Side-chain replacements in a minibinder against a Nitrospirota helix-turn-helix protein

The target was a helix-turn-helix domain-containing protein from Nitrospirota.

Target sequence: MGTAPKSELMTVAETCRYLKITPRTLYRYLRSRQIPAFKLGKEWRFVRSDLEQWIRDRTRSAVSSSTE

Starting binder sequence: SLRRLQGFLERLLQYARALTNPRTRRTFHRYFWQLLNAVGEASEMGDPGAGARLIRRAARILRRAIRRLLRRERDRRDRAILRAALREVERFLA

Folding the sequences together gives this model.
Amino acid sequence: MGTAPKSELMTVAETCRYLKITPRTLYRYLRSRQIPAFKLGKEWRFVRSDLEQWIRDRTRSAVSSSTE
Amino acid sequence: SLRRLQGFLERLLQYARALTNPRTRRTFHRYFWQLLNAVGEASEMGDPGAGARLIRRAARILRRAIRRLLRRERDRRDRAILRAALREVERFLA
């Protein structure tokens, strides 16, 4: 938890570590347009803050589904 | 280059996160994502010149949006952030 700067534009590898998922799962999210991302050259990039919001939205949705 | 483009996008993202007025932040974020989408579209193009034009077009739209935000924003901190973002976009377009 140091003060070292972190890139706000995350790679596939960084995103997989952050979300604790495999690259295959992440590419599935990309194909179904479930996750906010864009291509920079030939590689996918993820905006950290939008990814954090995306996680919060999925958590809230999952709770709501269980009570619908 | 992609390295220079990435640095530019990262600096803009830092400014987007620093804005405190929710309306200003939402507007900036929307135009920033239009730029990101243009970068992604350009990455799929076979013509580097067309890709560069697409990115520059989105950057000019963001520049105009920042200027409009500056005319309305009263918070000193957010105004300073918008001015810094504007300088970055103008440098990119130069």
């Amino acid at each position: 938890m140091g003060t070292a700067p972190k890139s706000e534009l995350m790679t596939v590898a960084e995103t997989c570590r952050y979300l604790k998922i495999t690259p295959r799962t992440l590419y599935r999210y990309l194909r179904s347009r479930q996750i906010p991302a864009f291509k920079l050259g030939k590689e996918w990039r993820f905006v950290r803050s939008d990814l954090e919001q995306w996680i919060r939205d999925r958590t809230r949705s999952a709770v709501s589904s269980s009570t619908e | 280059s992609l390295r220079r483009l990435q640095g530019f996008l990262e600096r803009l993202l830092q400014y987007a996160r620093a804005l405190t007025n929710p309306r200003t932040r939402r507007t900036f974020h929307r135009y920033f994502w239009q730029l990101l989408n243009a970068v992604g579209e350009a990455s799929e193009m076979g013509d580097p010149g067309a890709g560069a034009r697409l990115i520059r077009r989105a950057a000019r739209i963001l520049r105009r949006a920042i200027r409009r935000l500056l005319r309305r924003e009263r918070d000193r901190r957010d105004r300073a952030i918008l001015r810094a973002a504007l300088r970055e976009v103008e440098r990119f377009l130069a």

All structures were computed, and every effect on binding is a prediction drawn from them rather than a measurement.

The starting design served as the first template, the running best against which each trial was judged. The first trial made Leu9→Phe + Ser43→Phe. Binder Leu9, in helix 1, had rested on target Phe38, while Ser43, in helix 2, had hydrogen-bonded to the backbone of target Lys39 and Gly41. The pair was predicted to be very harmful. No reliable binding pose emerged, perhaps because the rings crowded the interface or the serine's hydrogen bonds were lost.

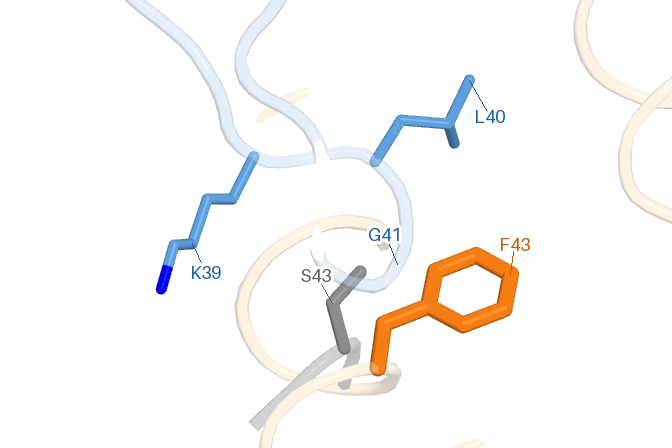
Ser43→Phe beside target Lys39, Leu40 and Gly41, with the old side chain gray, the new one orange and target residues blue. In every panel, a dashed line is a polar contact in that particular model; the text goes by what most predictions agree on, which may be fewer bonds.

The second trial, Gln6→Glu, altered a helix 1 residue that lay against target Leu40. It was predicted to be very helpful, and the variant became the template. Glu6 kept the Leu40 contact and added a salt bridge to target Arg45. Glutamate has nearly the shape of glutamine, so it probably supplied a complementary charge without disturbing the packing.

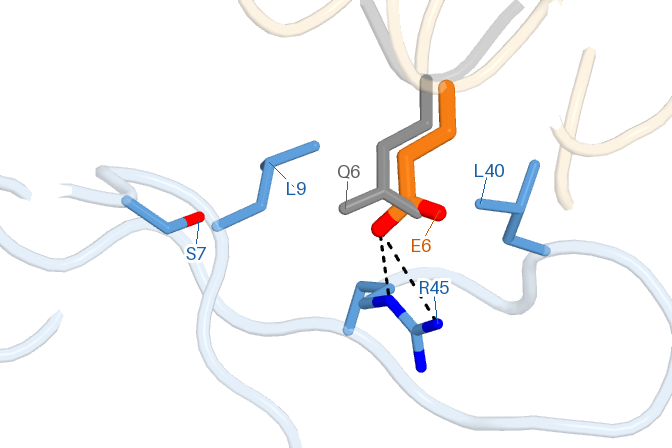
Gln6→Glu with target Leu40 and Arg45.

In the third trial, Leu13→His + Leu36→Pro replaced a leucine in each helix. The former had touched target Glu8, Leu9 and Val47, and the latter target Phe38. The combination was predicted to be severely harmful, and the binder could not be placed with confidence. Proline may have distorted helix 2, or polar histidine may have suited its partly hydrophobic surroundings poorly.

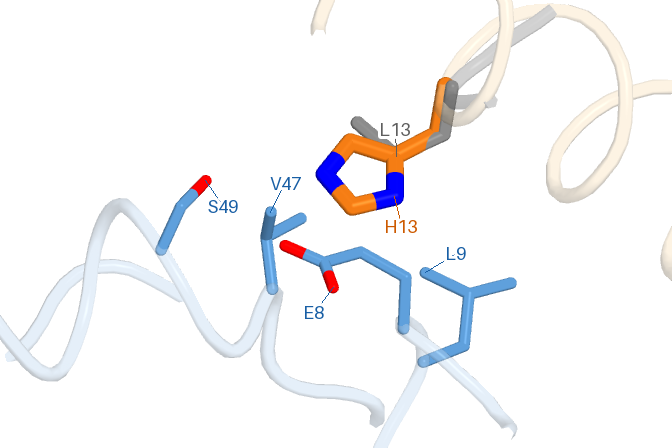
Leu13→His, overlaid on the template's pose, near target Glu8, Leu9 and Val47.

Glu6→Arg + Leu9→Arg next changed the binder's partners for target Arg45 and Phe38, respectively. This too was predicted to be very harmful, with no dependable pose. Arg6 would presumably repel target Arg45, and Arg9 would bring a charge into a hydrophobic contact, although the two effects were not separated.

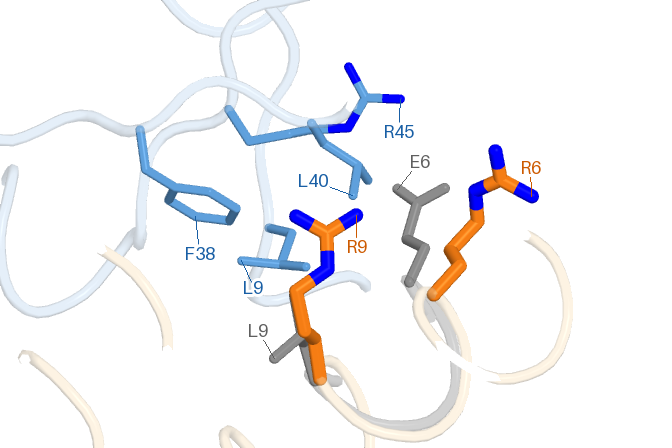
Glu6→Arg + Leu9→Arg, overlaid on the template's pose, with target Phe38, Leu40 and Arg45.

The fifth trial combined Leu2→Phe + Leu13→Phe in helix 1, where Leu2 had met target Gly41 and Leu13 had met target Glu8, Leu9 and Val47. A strongly harmful effect was predicted. The complex had no convincing arrangement, suggesting that at least one ring was too bulky.

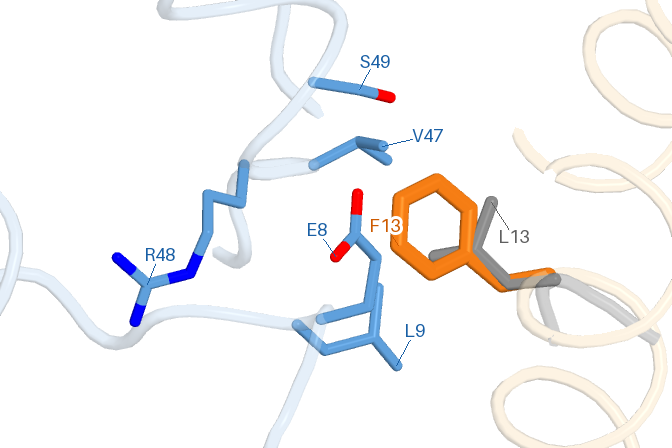
Leu13→Phe, overlaid on the template's pose, among target Glu8, Leu9, Val47 and Ser49.

The sixth trial made Leu13→Phe alone, against the same three target residues. It was predicted to be very harmful by itself, again leaving the pose uncertain. This replacement was therefore enough to account for the preceding result, probably because the site had little room for an aromatic ring.

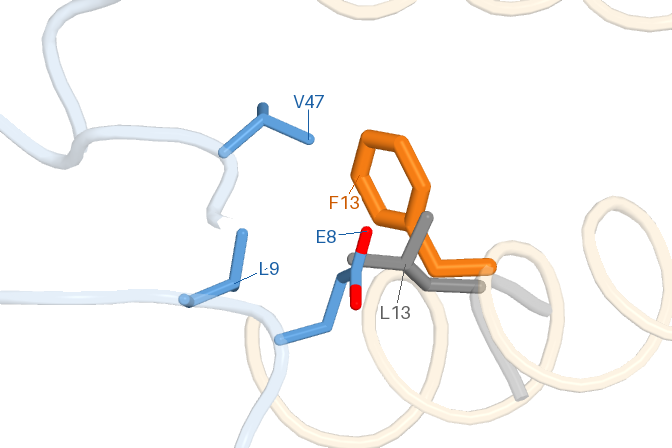
Leu13→Phe with target Glu8, Leu9 and Val47.

Arg17→Leu, one turn farther along helix 1, replaced an arginine that had packed against target Glu8 and formed a salt bridge with it. The change was predicted to be highly harmful. Leu17 still touched Glu8 but could not pair with its charge, which likely explained the cost in this template.

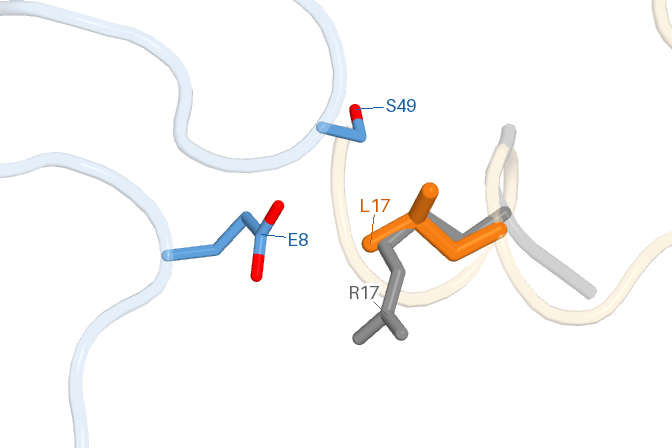
Arg17→Leu beside target Glu8 and Ser49.

The eighth trial, Leu13→Pro, returned to the leucine lying on target Glu8, Leu9 and Val47. Proline was predicted to be very harmful. It still reached Glu8 and Val47, and binder Glu10 gained packing on target Ser7 and Glu8, but binder Leu2, Arg17 and Ser43 all lost packing contacts. Such scattered changes suggested that proline, which lacks a backbone amide hydrogen, had bent or shifted the helix.

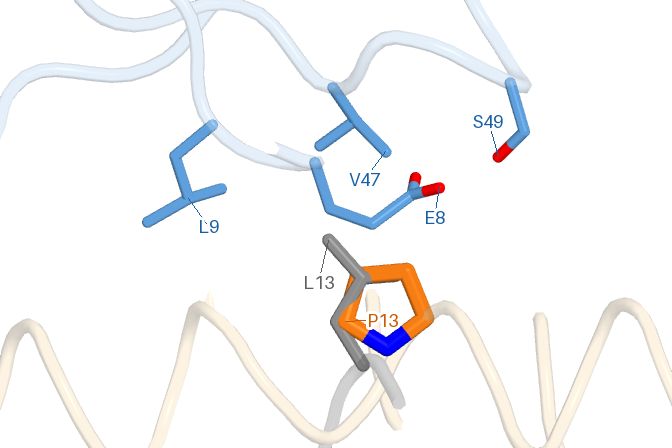
Leu13→Pro with target Glu8, Leu9 and Val47.

Leu36→Val then shortened a helix 2 side chain that had rested on target Phe38. The prediction was that this would be severely harmful, and no reliable pose remained. Valine is also hydrophobic, but it reaches less far and favors helices less, either of which could have loosened the packing around Phe38.

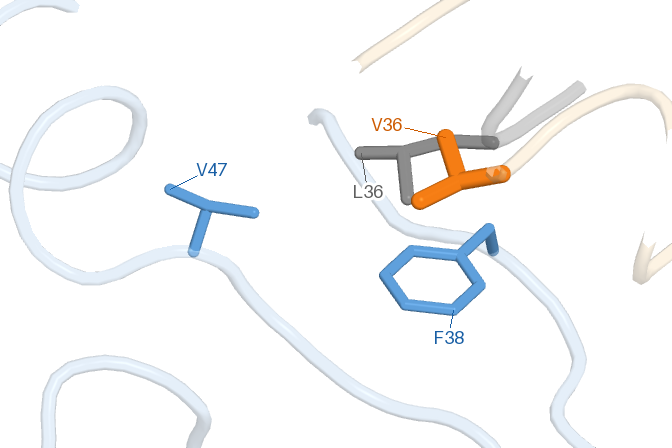
Leu36→Val near target Phe38 and Val47.

In the tenth trial, Arg17→His again replaced the salt-bridge partner of target Glu8. It was predicted to be harmful, though less so than leucine had been. His17 only grazed Glu8, and binder His29 lost its packing on target Asp50. Being shorter and mostly uncharged, histidine was probably a poor substitute in the ion pair.

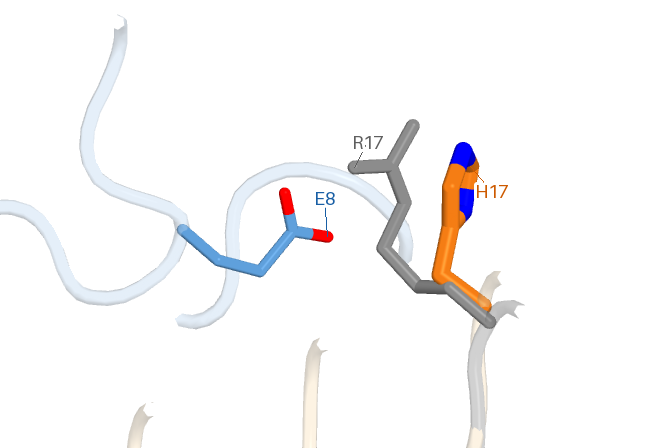
Arg17→His beside target Glu8.

The eleventh trial joined Leu13→Gly + Arg17→Leu, replacing both the leucine on target Glu8, Leu9 and Val47 and the arginine paired with Glu8. Together they were predicted to be helpful, and both entered the template. Gly13 and Leu17 made only faint contacts, but binder Glu10 now packed on target Ser7 and Glu8, exchanging its hydrogen bond to Ser7 for one to the Glu8 backbone. Since Arg17→Leu alone had fared very badly, glycine made the difference in this pairing. Removing bulk at position 13 may have let helix 1 settle closer to the target loop.

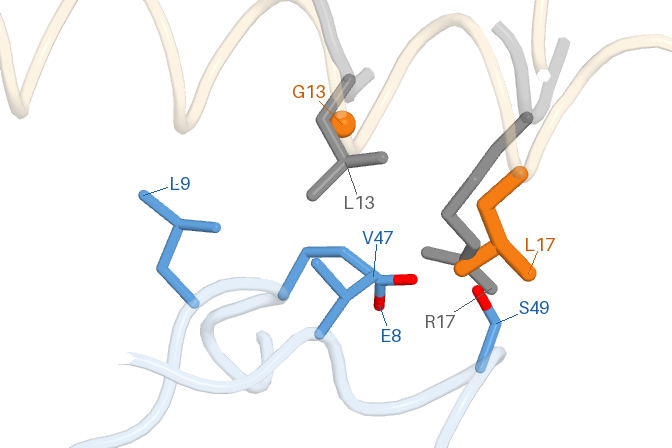
Leu13→Gly + Arg17→Leu with target Glu8, Leu9, Val47 and Ser49.

Gly13→Ala + Ala16→Lys followed in helix 1, where Gly13 had scarcely reached target Glu8 and Ala16 had made no consistent contact. This pair was also predicted to be helpful and was carried forward as the template. Ala13 and binder Leu17 packed against Glu8, and Lys16 formed a salt bridge with target Asp50, while binder His29 gave up its hydrogen bond and packing there. The gain could have come from the new charge pair, from alanine steadying the helix while remaining small, or from both.

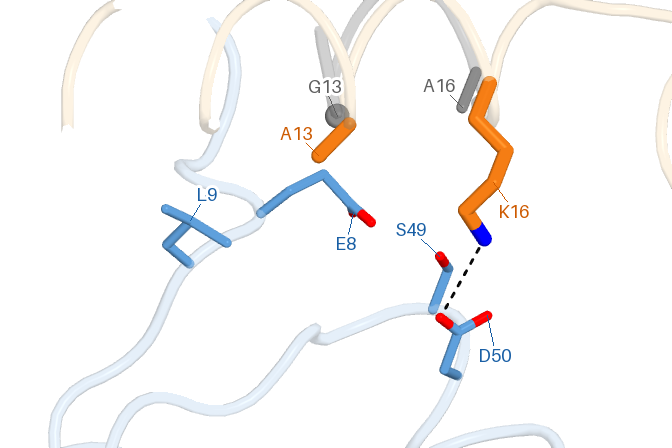
Gly13→Ala + Ala16→Lys with target Glu8 and Asp50.

The thirteenth trial made Leu5→Glu + Gly40→Leu. Leu5 in helix 1 had lain against target Leu40, and Gly40 in helix 2 had brushed target Lys39. The outcome was predicted to be very harmful, with no trustworthy placement of the binder. Plausible causes were a charge beside hydrophobic Leu40 and a large side chain where glycine had allowed a close approach.

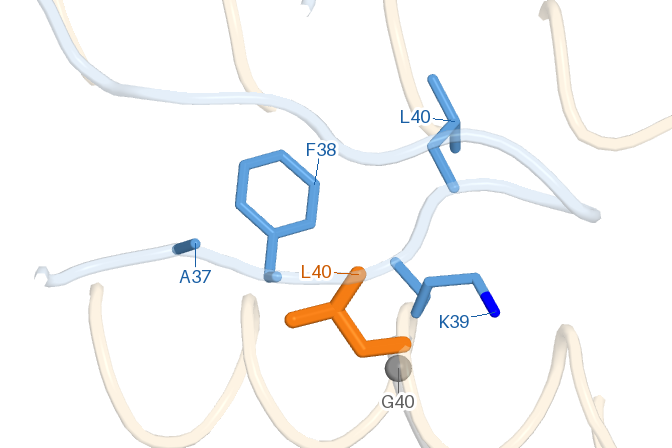
Gly40→Leu, overlaid on the template's pose, against target Phe38, Lys39 and Leu40.

Glu44→Val concerned a helix 2 residue that had formed a salt bridge with target Lys39 in the starting design but now hardly touched it. The replacement was predicted to be harmless, with no clear gain, so the template stood. Val44 made no steady target contact, and binder Leu2 picked up packing on target Leu40. The glutamate apparently contributed little in this template.

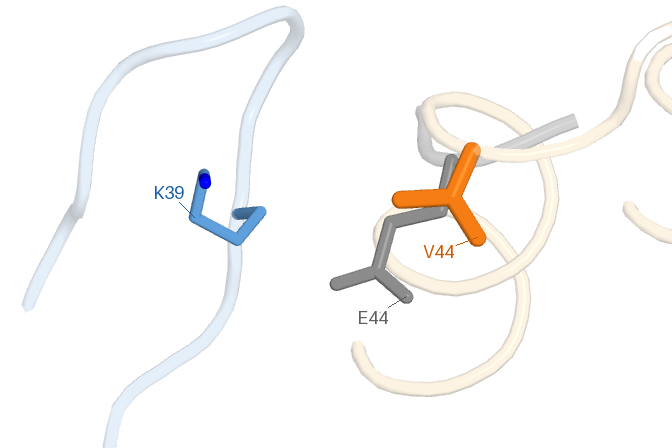
Glu44→Val near target Lys39.

In the fifteenth trial, Leu5→Met exchanged one of the binder side chains covering target Leu40. Its predicted effect was neutral, and it was not retained. Met5 preserved the contact and binder Leu2 joined it, while binder Val39 lost its packing on target Phe38. A flexible hydrophobic residue of similar size seemed to serve about as well as leucine.

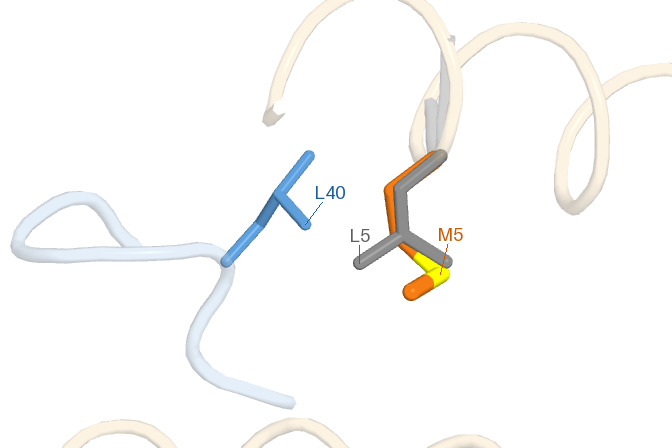
Leu5→Met against target Leu40.

His29→Tyr + Trp33→Lys altered two successive turns of helix 2. His29 had only skimmed target Asp50, whereas Trp33 had hydrogen-bonded to it and covered target Pro36, Ala37, Phe38 and Val47. The variant was predicted to be strongly harmful. Tyr29 packed against Asp50 and hydrogen-bonded to it, but Lys33 kept only a marginal contact there, and binder Lys16 left Asp50 for target Glu8 and Ser49. Loss of the broad indole surface was the likeliest cause, although neither replacement was tested alone.

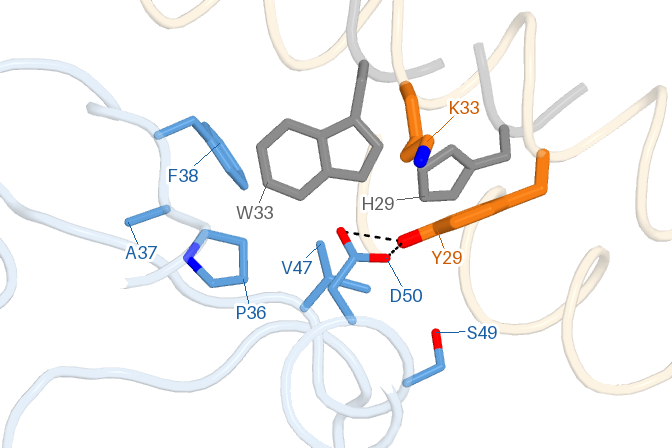
His29→Tyr + Trp33→Lys with target Pro36, Ala37, Phe38, Val47 and Asp50.

The seventeenth trial, Phe32→Met, changed a helix 2 residue in glancing contact with target Val47. It was predicted to be harmless but no better, and the template was kept. Met32 lightly touched target Asp50, while binder Leu2, Gln14 and Lys16 gained contacts with target Leu40, Glu8 and Ser49, respectively. Position 32 appeared peripheral, though it was unclear why the added contacts brought no benefit.

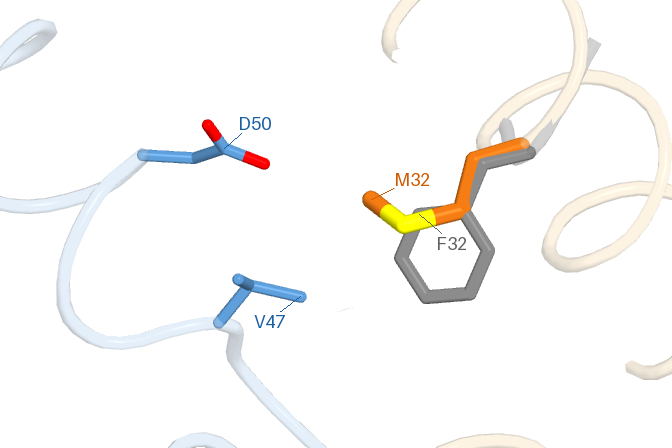
Phe32→Met near target Val47 and Asp50.

Leu17→Glu + Glu44→Phe replaced the leucine resting on target Glu8 and the glutamate at the fringe of target Lys39. These replacements were predicted to be harmful. Phe44 packed on Lys39, and binder Glu17 and Lys16 hydrogen-bonded to target Ser49, but Glu17 also lay close to the like charge of Glu8. That repulsion, with the loss of a hydrogen bond from binder Gln14 to the backbone of target Lys6, may have outweighed the gains.

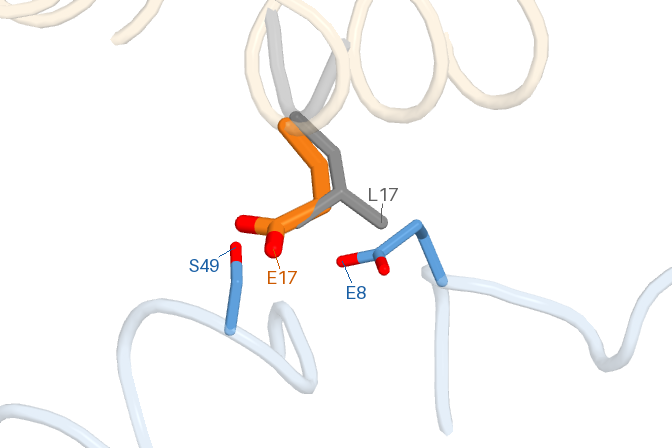
Leu17→Glu beside target Glu8 and Ser49.

The nineteenth trial made Glu6→Asp + Leu9→Arg, where binder Glu6 had engaged target Leu40 and Arg45 and binder Leu9 had touched target Phe38. A very harmful effect was predicted, and the pose was unresolved. Both variants carrying Arg9 had fared this way, consistent with a charge being unwelcome beside Phe38, but the shorter aspartate might also have failed to reach Arg45.

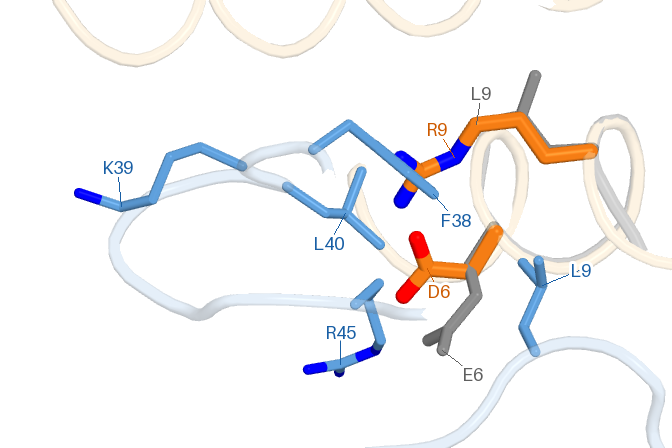
Glu6→Asp + Leu9→Arg, overlaid on the template's pose, with target Phe38, Leu40 and Arg45.

The best design overall was the template from the twelfth trial, which differed from the start by Gln6→Glu + Leu13→Ala + Ala16→Lys + Arg17→Leu. It was predicted to bind far better than the starting design, and its interface was modelled with confidence.

Final binder sequence: SLRRLEGFLERLAQYKLALTNPRTRRTFHRYFWQLLNAVGEASEMGDPGAGARLIRRAARILRRAIRRLLRRERDRRDRAILRAALREVERFLA

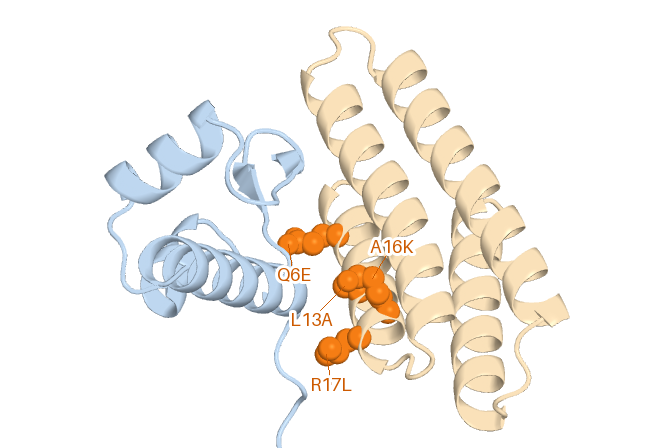
The final complex, with the target pale blue, the binder pale orange and the side chains that differ from the start as orange spheres.

Taken together, the predictions favored a hydrophobic face over target Phe38 and Leu40, supplied by binder Leu5, Leu9, Leu36 and Val39, with Trp33 extending it across target Pro36, Ala37 and Val47. Around this face they favored complementary charges, with binder Glu6 opposite target Arg45 and, on evidence from a paired replacement, Lys16 opposite target Asp50. Binder Glu10, Gln14 and Ser43 provided hydrogen bonds to the target backbone. Position 13 did best when small and accompanied by Leu17, whereas with Leu13 in place, arginine was preferred at 17. Methionine was tolerated at 5 and 32, as was valine at 44.

The predictions argued most directly against phenylalanine or proline at binder position 13 and valine at 36. Less certainly, because the replacements came in pairs, they disfavored charges within the hydrophobic face, the loss of Trp33, bulky residues at binder positions 40 and 43, and like charges facing target Glu8 or Arg45.